Nanobody variants against a pinniped major allergen I chain 1-like protein

The starting design is a 115-residue nanobody (VHH) that rests all three of its CDR loops against a largely helical surface of the target, major allergen I polypeptide chain 1-like isoform X2 from Pinnipedia. The structures and binding effects described here may be plausible, but all are computed and none is measured.

Target sequence, possibly one domain of the protein: MKPAGALVLLWAASLLLSGRDCKICSAVSDDVTLFLTGTTEEYVQEVAQYRNESIILENAKSLKECIDGKMTADDKTNAVNVLDKIYASPLC

Starting design: QLQLVESGGGLVQAGGSMRLSCAASRNVYTYLVGWHRQAPGKQRELVAKIIAGVIEYADSVKGRFTISRDNTKNTVYLQMNSLKVEDTAVYYCAAGKLLFPEEYWGQGTQVTVSS

Modelled complex:
Amino acid sequence: MKPAGALVLLWAASLLLSGRDCKICSAVSDDVTLFLTGTTEEYVQEVAQYRNESIILENAKSLKECIDGKMTADDKTNAVNVLDKIYASPLC
Amino acid sequence: QLQLVESGGGLVQAGGSMRLSCAASRNVYTYLVGWHRQAPGKQRELVAKIIAGVIEYADSVKGRFTISRDNTKNTVYLQMNSLKVEDTAVYYCAAGKLLFPEEYWGQGTQVTVSS
Repeated sequence: MKPAGALVLLWAASLLLSGRDCKICSAVSDDVTLFLTGTTEEYVQEVAQYRNESIILENAKSLKECIDGKMTADDKTNAVNVLDKIYASPLC
Repeated sequence: QLQLVESGGGLVQAGGSMRLSCAASRNVYTYLVGWHRQAPGKQRELVAKIIAGVIEYADSVKGRFTISRDNTKNTVYLQMNSLKVEDTAVYYCAAGKLLFPEEYWGQGTQVTVSS
């Protein structure tokens, strides 16, 4: 096996063993999804899973209520369609 | 990792109704779940999709088809009413998370509408 091939295999193995946190990347997707398309309660509960300080949750609630007042159902559908075509970093 | 199994297809007369089910191996509330169909010799097309509280339909089925979800059963349904012969196709369930490239597909279920 050539040295370059060995290095690629070692790099791939290290990614599998590095403890890459797919839960964090999934939480980002869930956050974006619930922010756009979920209820205020669903979004705030998602945020609470990793930050449960009352100030942060109050800000999350206010942000969600603000965006829901600004976006129509069609706006949310269009945003979903755009995000469906965008992919997160390869690290995720 | 995510498995999808379609059921509920079969033969139905034009004007009739049919409900398809897409059973998922885990909760899919935050997945974009879509029903697609492919008639013989045609390109596969999206019929309906659902993610959290957002639903979208193809123009050709709007008003006749309804997508819904039962999170307690990890199942997404497609209720098809006022069926037409041109609705004849294999119907596929597909799911993916926003911002991720991976898509998971079921095996498909045949729907045949006779005149």

Residues are numbered sequentially along each chain, not by an antibody scheme. CDR1 lies against target Asp30, Thr33, Leu34, Glu42 and Asp84. CDR2 meets target Thr33, Thr37, Thr77, Val80 and Asn81, while CDR3 spans the stretches from Cys25 to Thr33 and from Leu83 to Ala88. Every replacement is in the binder, and each mutant is made from, and compared with, the best design so far.

Mutant 1. The replacement p.Val54Thr alters a CDR2 valine that lies against target Thr37 and Thr77. The result is a large predicted loss, and the complex cannot be modelled with confidence. Threonine keeps the shape of valine but exchanges a methyl group for a hydroxyl, which suggests that polarity is unwelcome here.

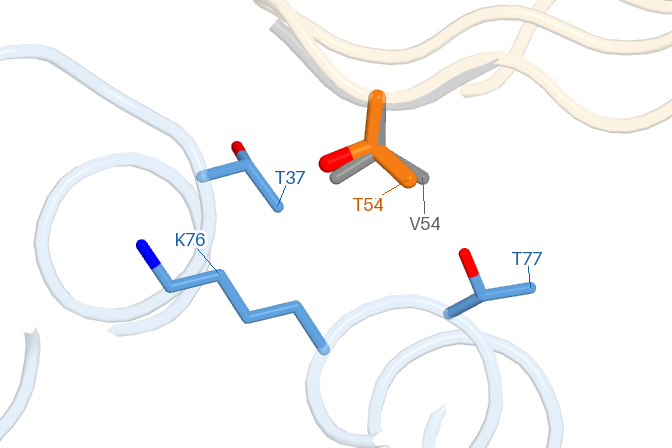
Binder p.Val54Thr laid onto the earlier pose, with the old side chain gray, the new one orange, and target Thr37, Lys76 and Thr77 blue. Here and below, any dashes link polar atoms that lie close in one sampled model; a bond that most other predictions lack is treated as absent in the text.

Mutant 2. In CDR1, p.Tyr29Thr replaces a tyrosine that touches target Leu34 and hydrogen-bonds to Glu42. This mutant ranks far lower. No reliable pose emerges, but threonine is probably too short to reach the glutamate.

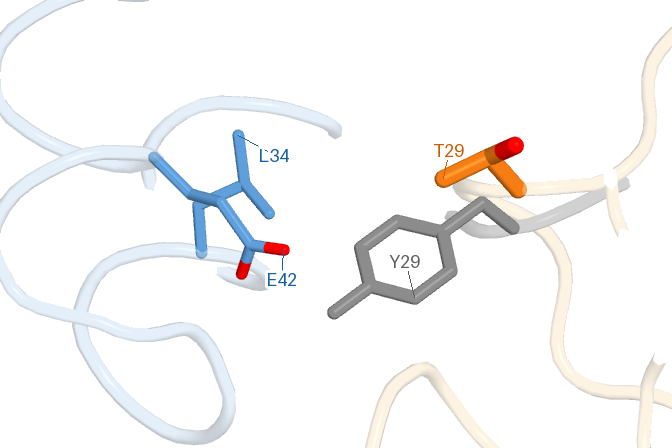
Binder p.Tyr29Thr laid onto the earlier pose, beside target Leu34 and Glu42.

Mutant 3. The CDR3 lysine changed by p.Lys97Arg forms a salt bridge with target Asp30. The mutant is predicted to bind much more weakly, and its placement is uncertain. Since the positive charge is retained, the bulk or geometry of the guanidinium group may be the obstacle.

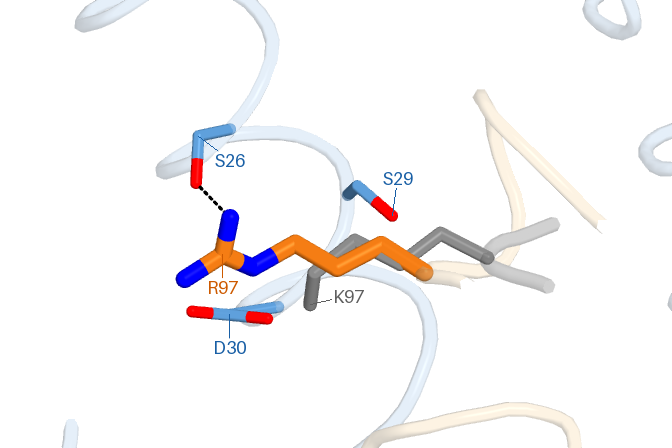
Binder p.Lys97Arg with target Ser26, Ser29 and Asp30.

Mutant 4. With p.Val54Glu, an acidic residue takes the place of the valine contacting target Thr37 and Thr77. It is predicted to be strongly deleterious and yields no dependable pose. As with threonine, the likely cost is that of shielding a polar group from water.

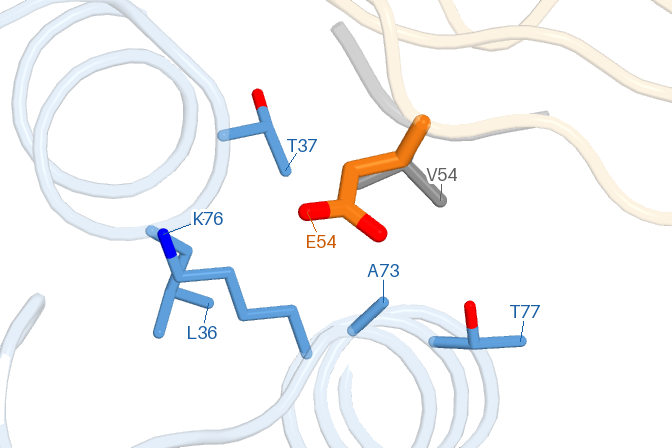
Binder p.Val54Glu laid onto the earlier pose, near target Thr37, Ala73, Lys76 and Thr77.

Mutant 5. The replacement p.Gly53Leu adds a side chain to a CDR2 glycine whose backbone hydrogen-bonds to that of target Thr37. It comes out far behind in the prediction, without a trustworthy pose. Such a close backbone approach may require the small size or conformational freedom of glycine.

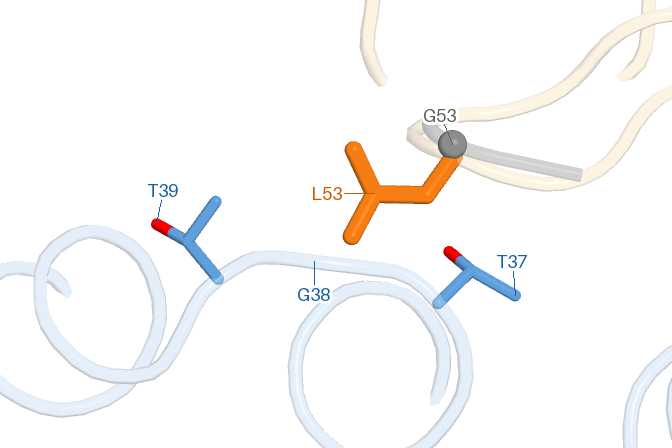
Binder p.Gly53Leu laid onto the earlier pose, beside target Thr37, Gly38 and Thr39.

Mutant 6. At the adjacent position, p.Ala52Gln lengthens a side chain that sits against target Thr37. A large predicted loss follows. The new contacts cannot be assigned, though there may be too little room for a long polar residue where the target helix ends.

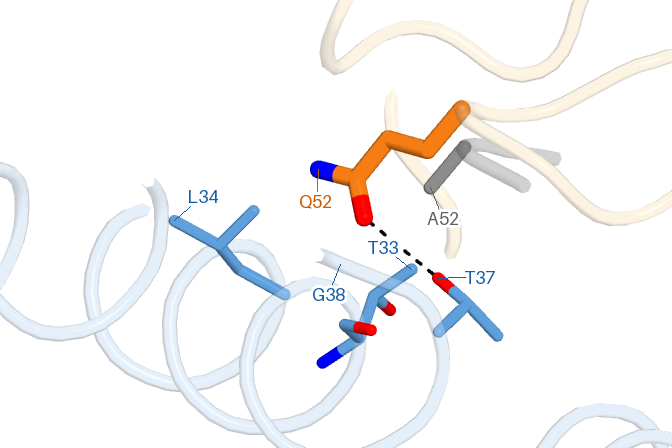
Binder p.Ala52Gln with target Thr33, Leu34, Thr37 and Gly38.

Mutant 7. Also in CDR2, p.Ile51Leu moves the branch point of a side chain touching target Thr33 and Val80. The mutant ranks lower and is not placed with confidence. The two residues are hydrophobic isomers, so shape is the probable cause.

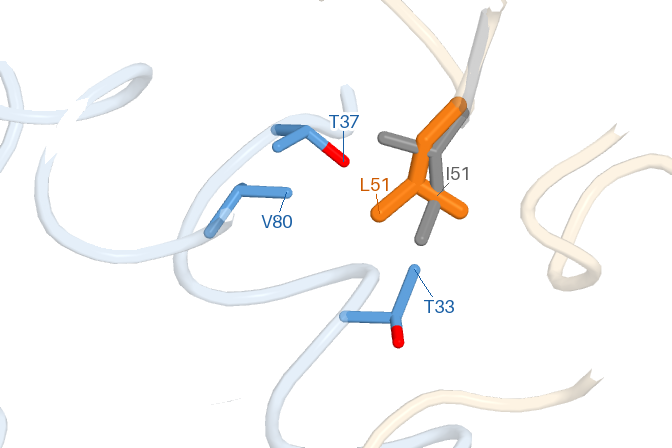
Binder p.Ile51Leu with target Thr33, Thr37 and Val80.

Mutant 8. The replacement p.Tyr29Val puts a small nonpolar residue where tyrosine meets target Leu34 and Glu42. It is predicted to be deleterious, and the binding mode is unresolved. Like threonine, valine is short and β-branched, and presumably cannot span the distance covered by the ring.

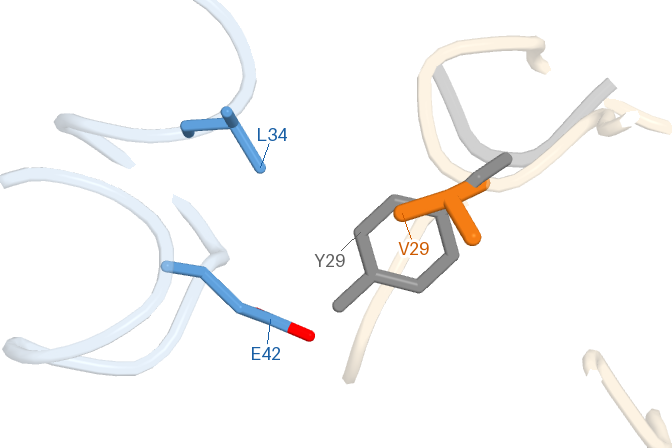
Binder p.Tyr29Val with target Leu34 and Glu42.

Mutant 9. In CDR3, p.Phe100Met replaces an aromatic ring resting against target Cys25 and Ser26. This is a predicted gain, and the mutant becomes the best design so far. Met100 contacts target Ser26 and Ser29, while binder Lys97 acquires a hydrogen bond to target Ser26 and binder Leu99 reaches target Val32. The flexible methionine may let the loop settle more closely against the helix.

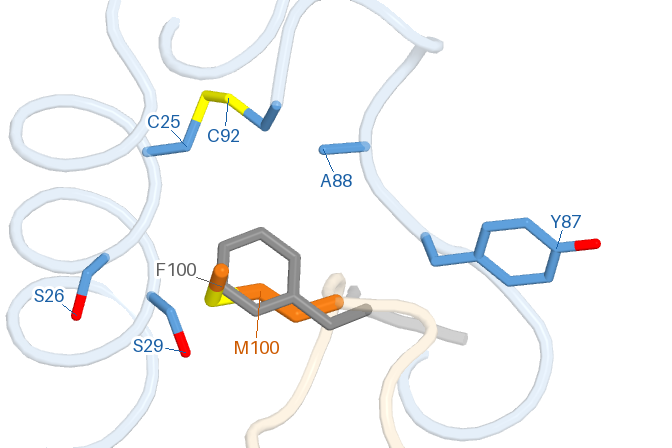
Binder p.Phe100Met with target Cys25, Ser26, Ser29, Tyr87, Ala88 and Cys92.

Mutant 10. With Met100 retained, p.Leu32Trp enlarges a CDR1 residue that touches target Asp84. The mutant comes out behind in the prediction. Trp32 hydrogen-bonds to Asp84 and binder Leu98 gains contact with target Val80, but binder Lys49, Ile51 and Glu56 lose their interactions with target Asn81, Val80 and Thr77, respectively. The bulky indole seems to push CDR2 away from that helix.

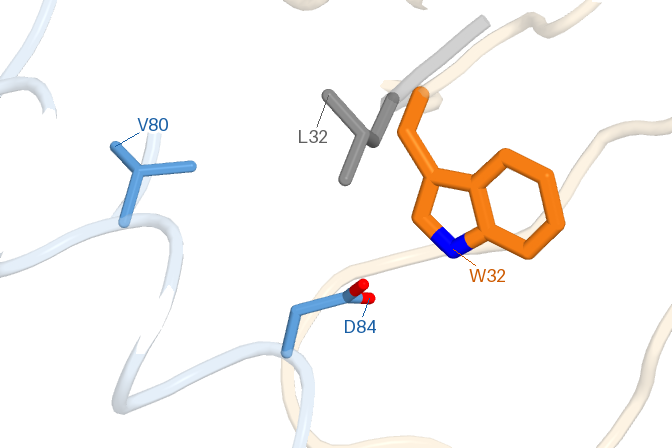
Binder p.Leu32Trp with target Val80 and Asp84.

Mutant 11. The replacement p.Val54Leu extends the side chain lying against target Thr37 and Thr77. The mutant is predicted to bind more tightly, and Leu54 is carried forward alongside Met100. Leucine keeps both contacts and adds target Lys76 and Val80, although binder Ile51 no longer touches Val80. Taken with the threonine and glutamate mutants, this points to a site that favors a nonpolar group able to reach the surrounding methyl groups and the hydrocarbon part of the lysine.

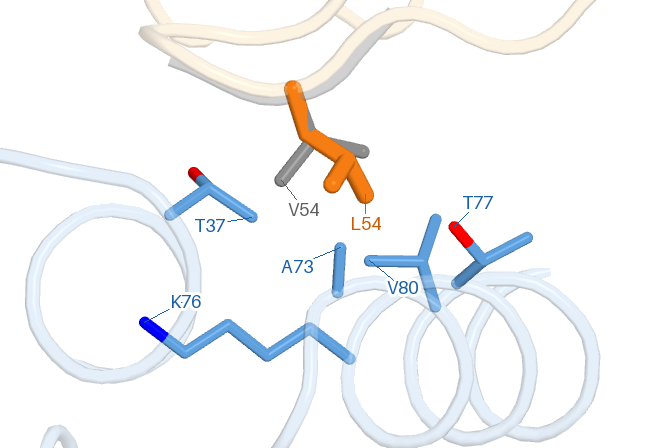
Binder p.Val54Leu with target Thr37, Ala73, Lys76, Thr77 and Val80.

Mutant 12. In p.Tyr29His, a smaller ring replaces the tyrosine that contacts target Leu34 and hydrogen-bonds to Glu42. The change is predicted to be roughly neutral and is not retained. His29 gives up Leu34 but still touches Glu42 and hydrogen-bonds to it. A ring that can deliver a donor to the glutamate may be what threonine and valine lack.

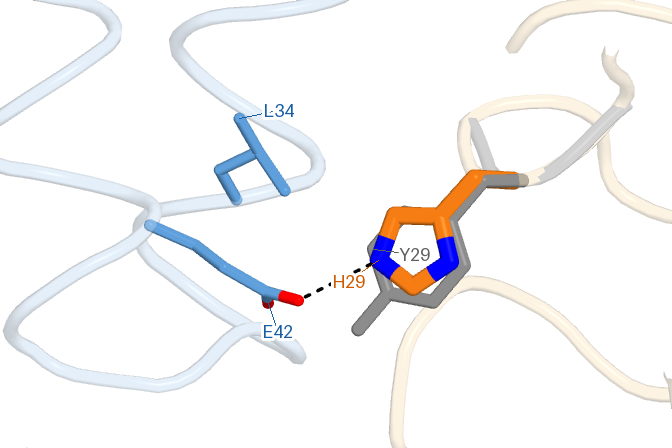
Binder p.Tyr29His with target Leu34 and Glu42.

Mutant 13. The leucine altered by p.Leu32Ile touches both target Val80 and Asp84 in the best design so far. The mutant ranks lower. Ile32 keeps only the Asp84 contact, perhaps because branching nearer the backbone fits this space less well.

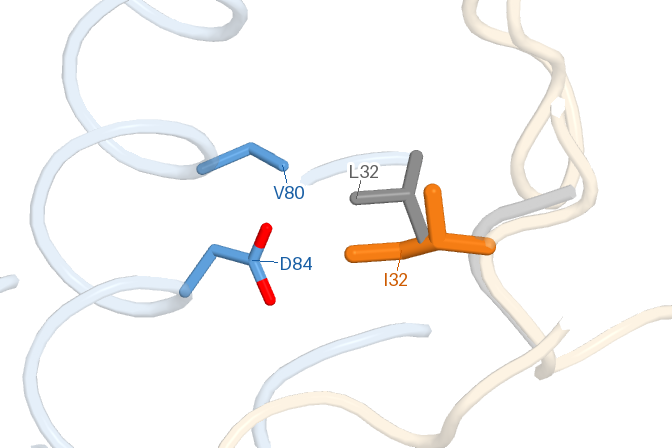
Binder p.Leu32Ile with target Val80 and Asp84.

Mutant 14. The replacement p.Leu99Ile affects a CDR3 leucine that nestles among target Leu16, Val32, Leu83 and Ile86 and shares a backbone hydrogen bond with Ala88. The predicted loss is large. Ile99 keeps target Leu16 but otherwise shifts to Cys25, Ser29 and Tyr87, and the backbone bond disappears. β-Branching probably prevents the residue from seating in the hydrophobic pocket.

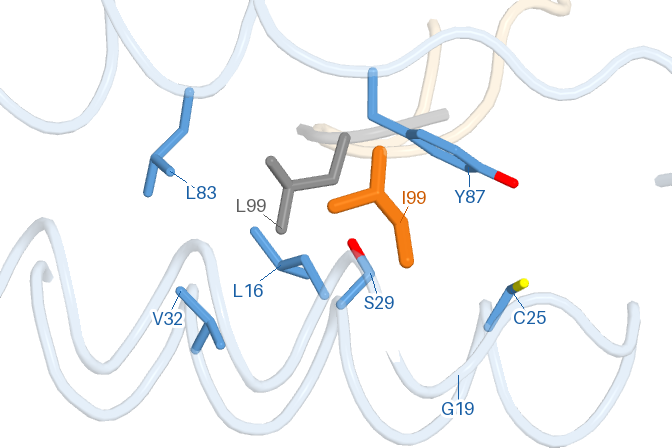
Binder p.Leu99Ile with target Leu16, Cys25, Ser29, Val32, Leu83 and Tyr87.

Mutant 15. With p.Leu32Asn, an amide replaces the leucine next to target Val80 and Asp84. The two designs come out about level in the prediction, and Leu32 stays. Asn32 hydrogen-bonds to Asp84, which also gains a salt bridge from binder Lys49. Binder Leu98 picks up target Thr33, and binder Leu99 forms a backbone hydrogen bond with target Leu83. Asparagine resembles leucine in outline, and these interactions may offset the lost nonpolar contact.

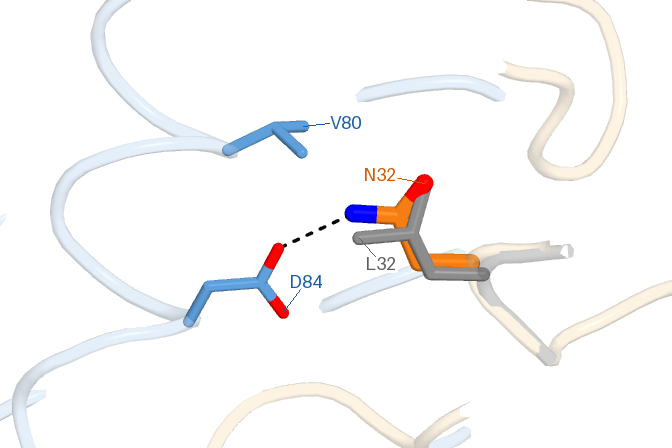
Binder p.Leu32Asn with target Val80 and Asp84.

Mutant 16. In CDR1, p.Thr30Ser removes a methyl group from a residue that hydrogen-bonds to target Asp30 and fits against Asp30, Thr33 and Leu34. The mutant is predicted to bind far more weakly. Ser30 preserves the hydrogen bond but none of the packing, which implies that the methyl group supplies much of this position's contribution.

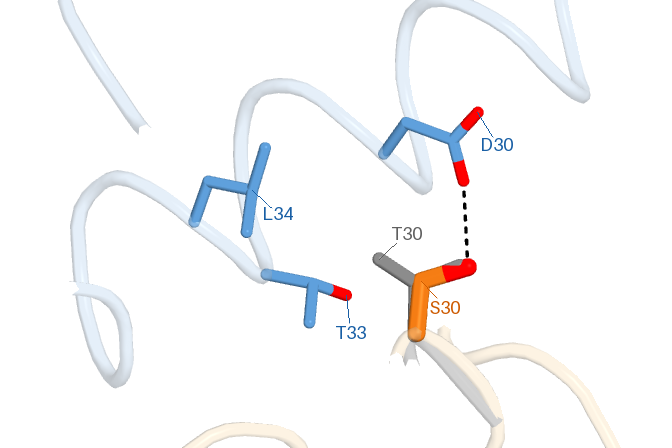
Binder p.Thr30Ser with target Asp30, Thr33 and Leu34.

Mutant 17. The replacement p.Leu32Tyr introduces a phenol ring where leucine meets target Val80 and Asp84. It ranks far lower. Tyr32 touches and hydrogen-bonds to Asp84 but loses Val80, and binder Thr30 parts from target Thr33. As with tryptophan, a bond to the aspartate apparently does not compensate for the added bulk.

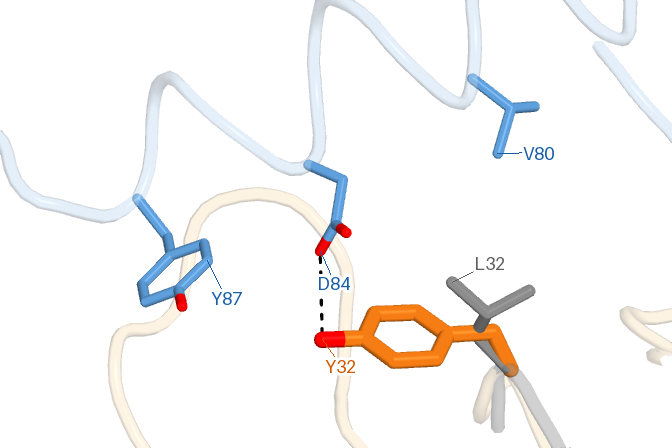
Binder p.Leu32Tyr with target Val80, Asp84 and Tyr87.

Mutant 18. In p.Leu32Pro, proline replaces the same leucine beside target Val80 and Asp84. The change is predicted to be strongly deleterious, and no convincing pose is obtained. Proline restricts the backbone and lacks an amide hydrogen, so it may distort the end of CDR1.

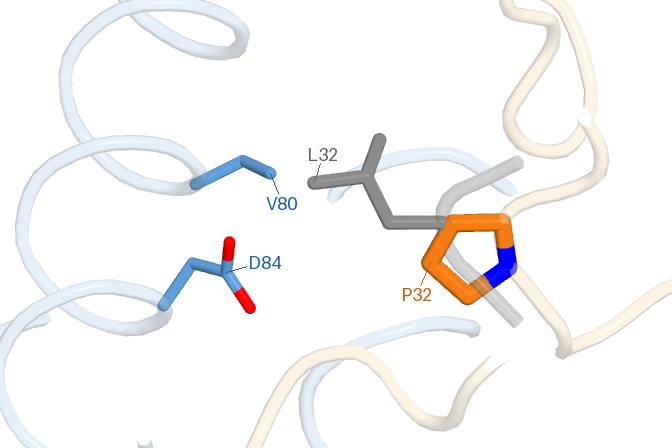
Binder p.Leu32Pro with target Val80 and Asp84.

The best design overall is mutant 11, which carries p.Val54Leu/p.Phe100Met. It ranks far higher than the starting design, and its interface is predicted with moderate confidence.

Final sequence: QLQLVESGGGLVQAGGSMRLSCAASRNVYTYLVGWHRQAPGKQRELVAKIIAGLIEYADSVKGRFTISRDNTKNTVYLQMNSLKVEDTAVYYCAAGKLLMPEEYWGQGTQVTVSS

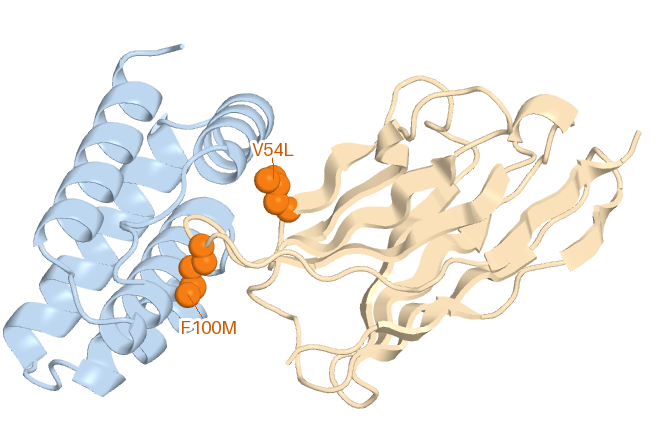
The final complex, with the target pale blue, the binder pale orange and the side chains of p.Val54Leu/p.Phe100Met as orange spheres.

Against this target, the predictions favor closely fitted nonpolar side chains bordered by polar groups that meet its acidic residues. In CDR3, they favor leucine at binder position 99 for the pocket formed by target Leu16, Val32, Leu83 and Ile86, flexible methionine over phenylalanine at 100, and lysine over arginine at 97, opposite target Asp30. In CDR2, they favor isoleucine at 51, small Ala52 and Gly53 against target Thr37, and leucine at 54 reaching toward target Lys76 and Val80. In CDR1, position 30 does best with threonine and its methyl group, position 29 with a tyrosine or histidine that can hydrogen-bond to target Glu42, and position 32 with a medium-sized residue such as leucine or asparagine.

The predictions disfavor polar or acidic residues at binder position 54, larger ones at 52 and 53, short β-branched ones at 29, and aromatic residues, isoleucine or proline at 32. Chemical similarity is no guarantee of tolerance, since exchanging leucine and isoleucine brings a predicted loss at positions 32, 51 and 99 alike.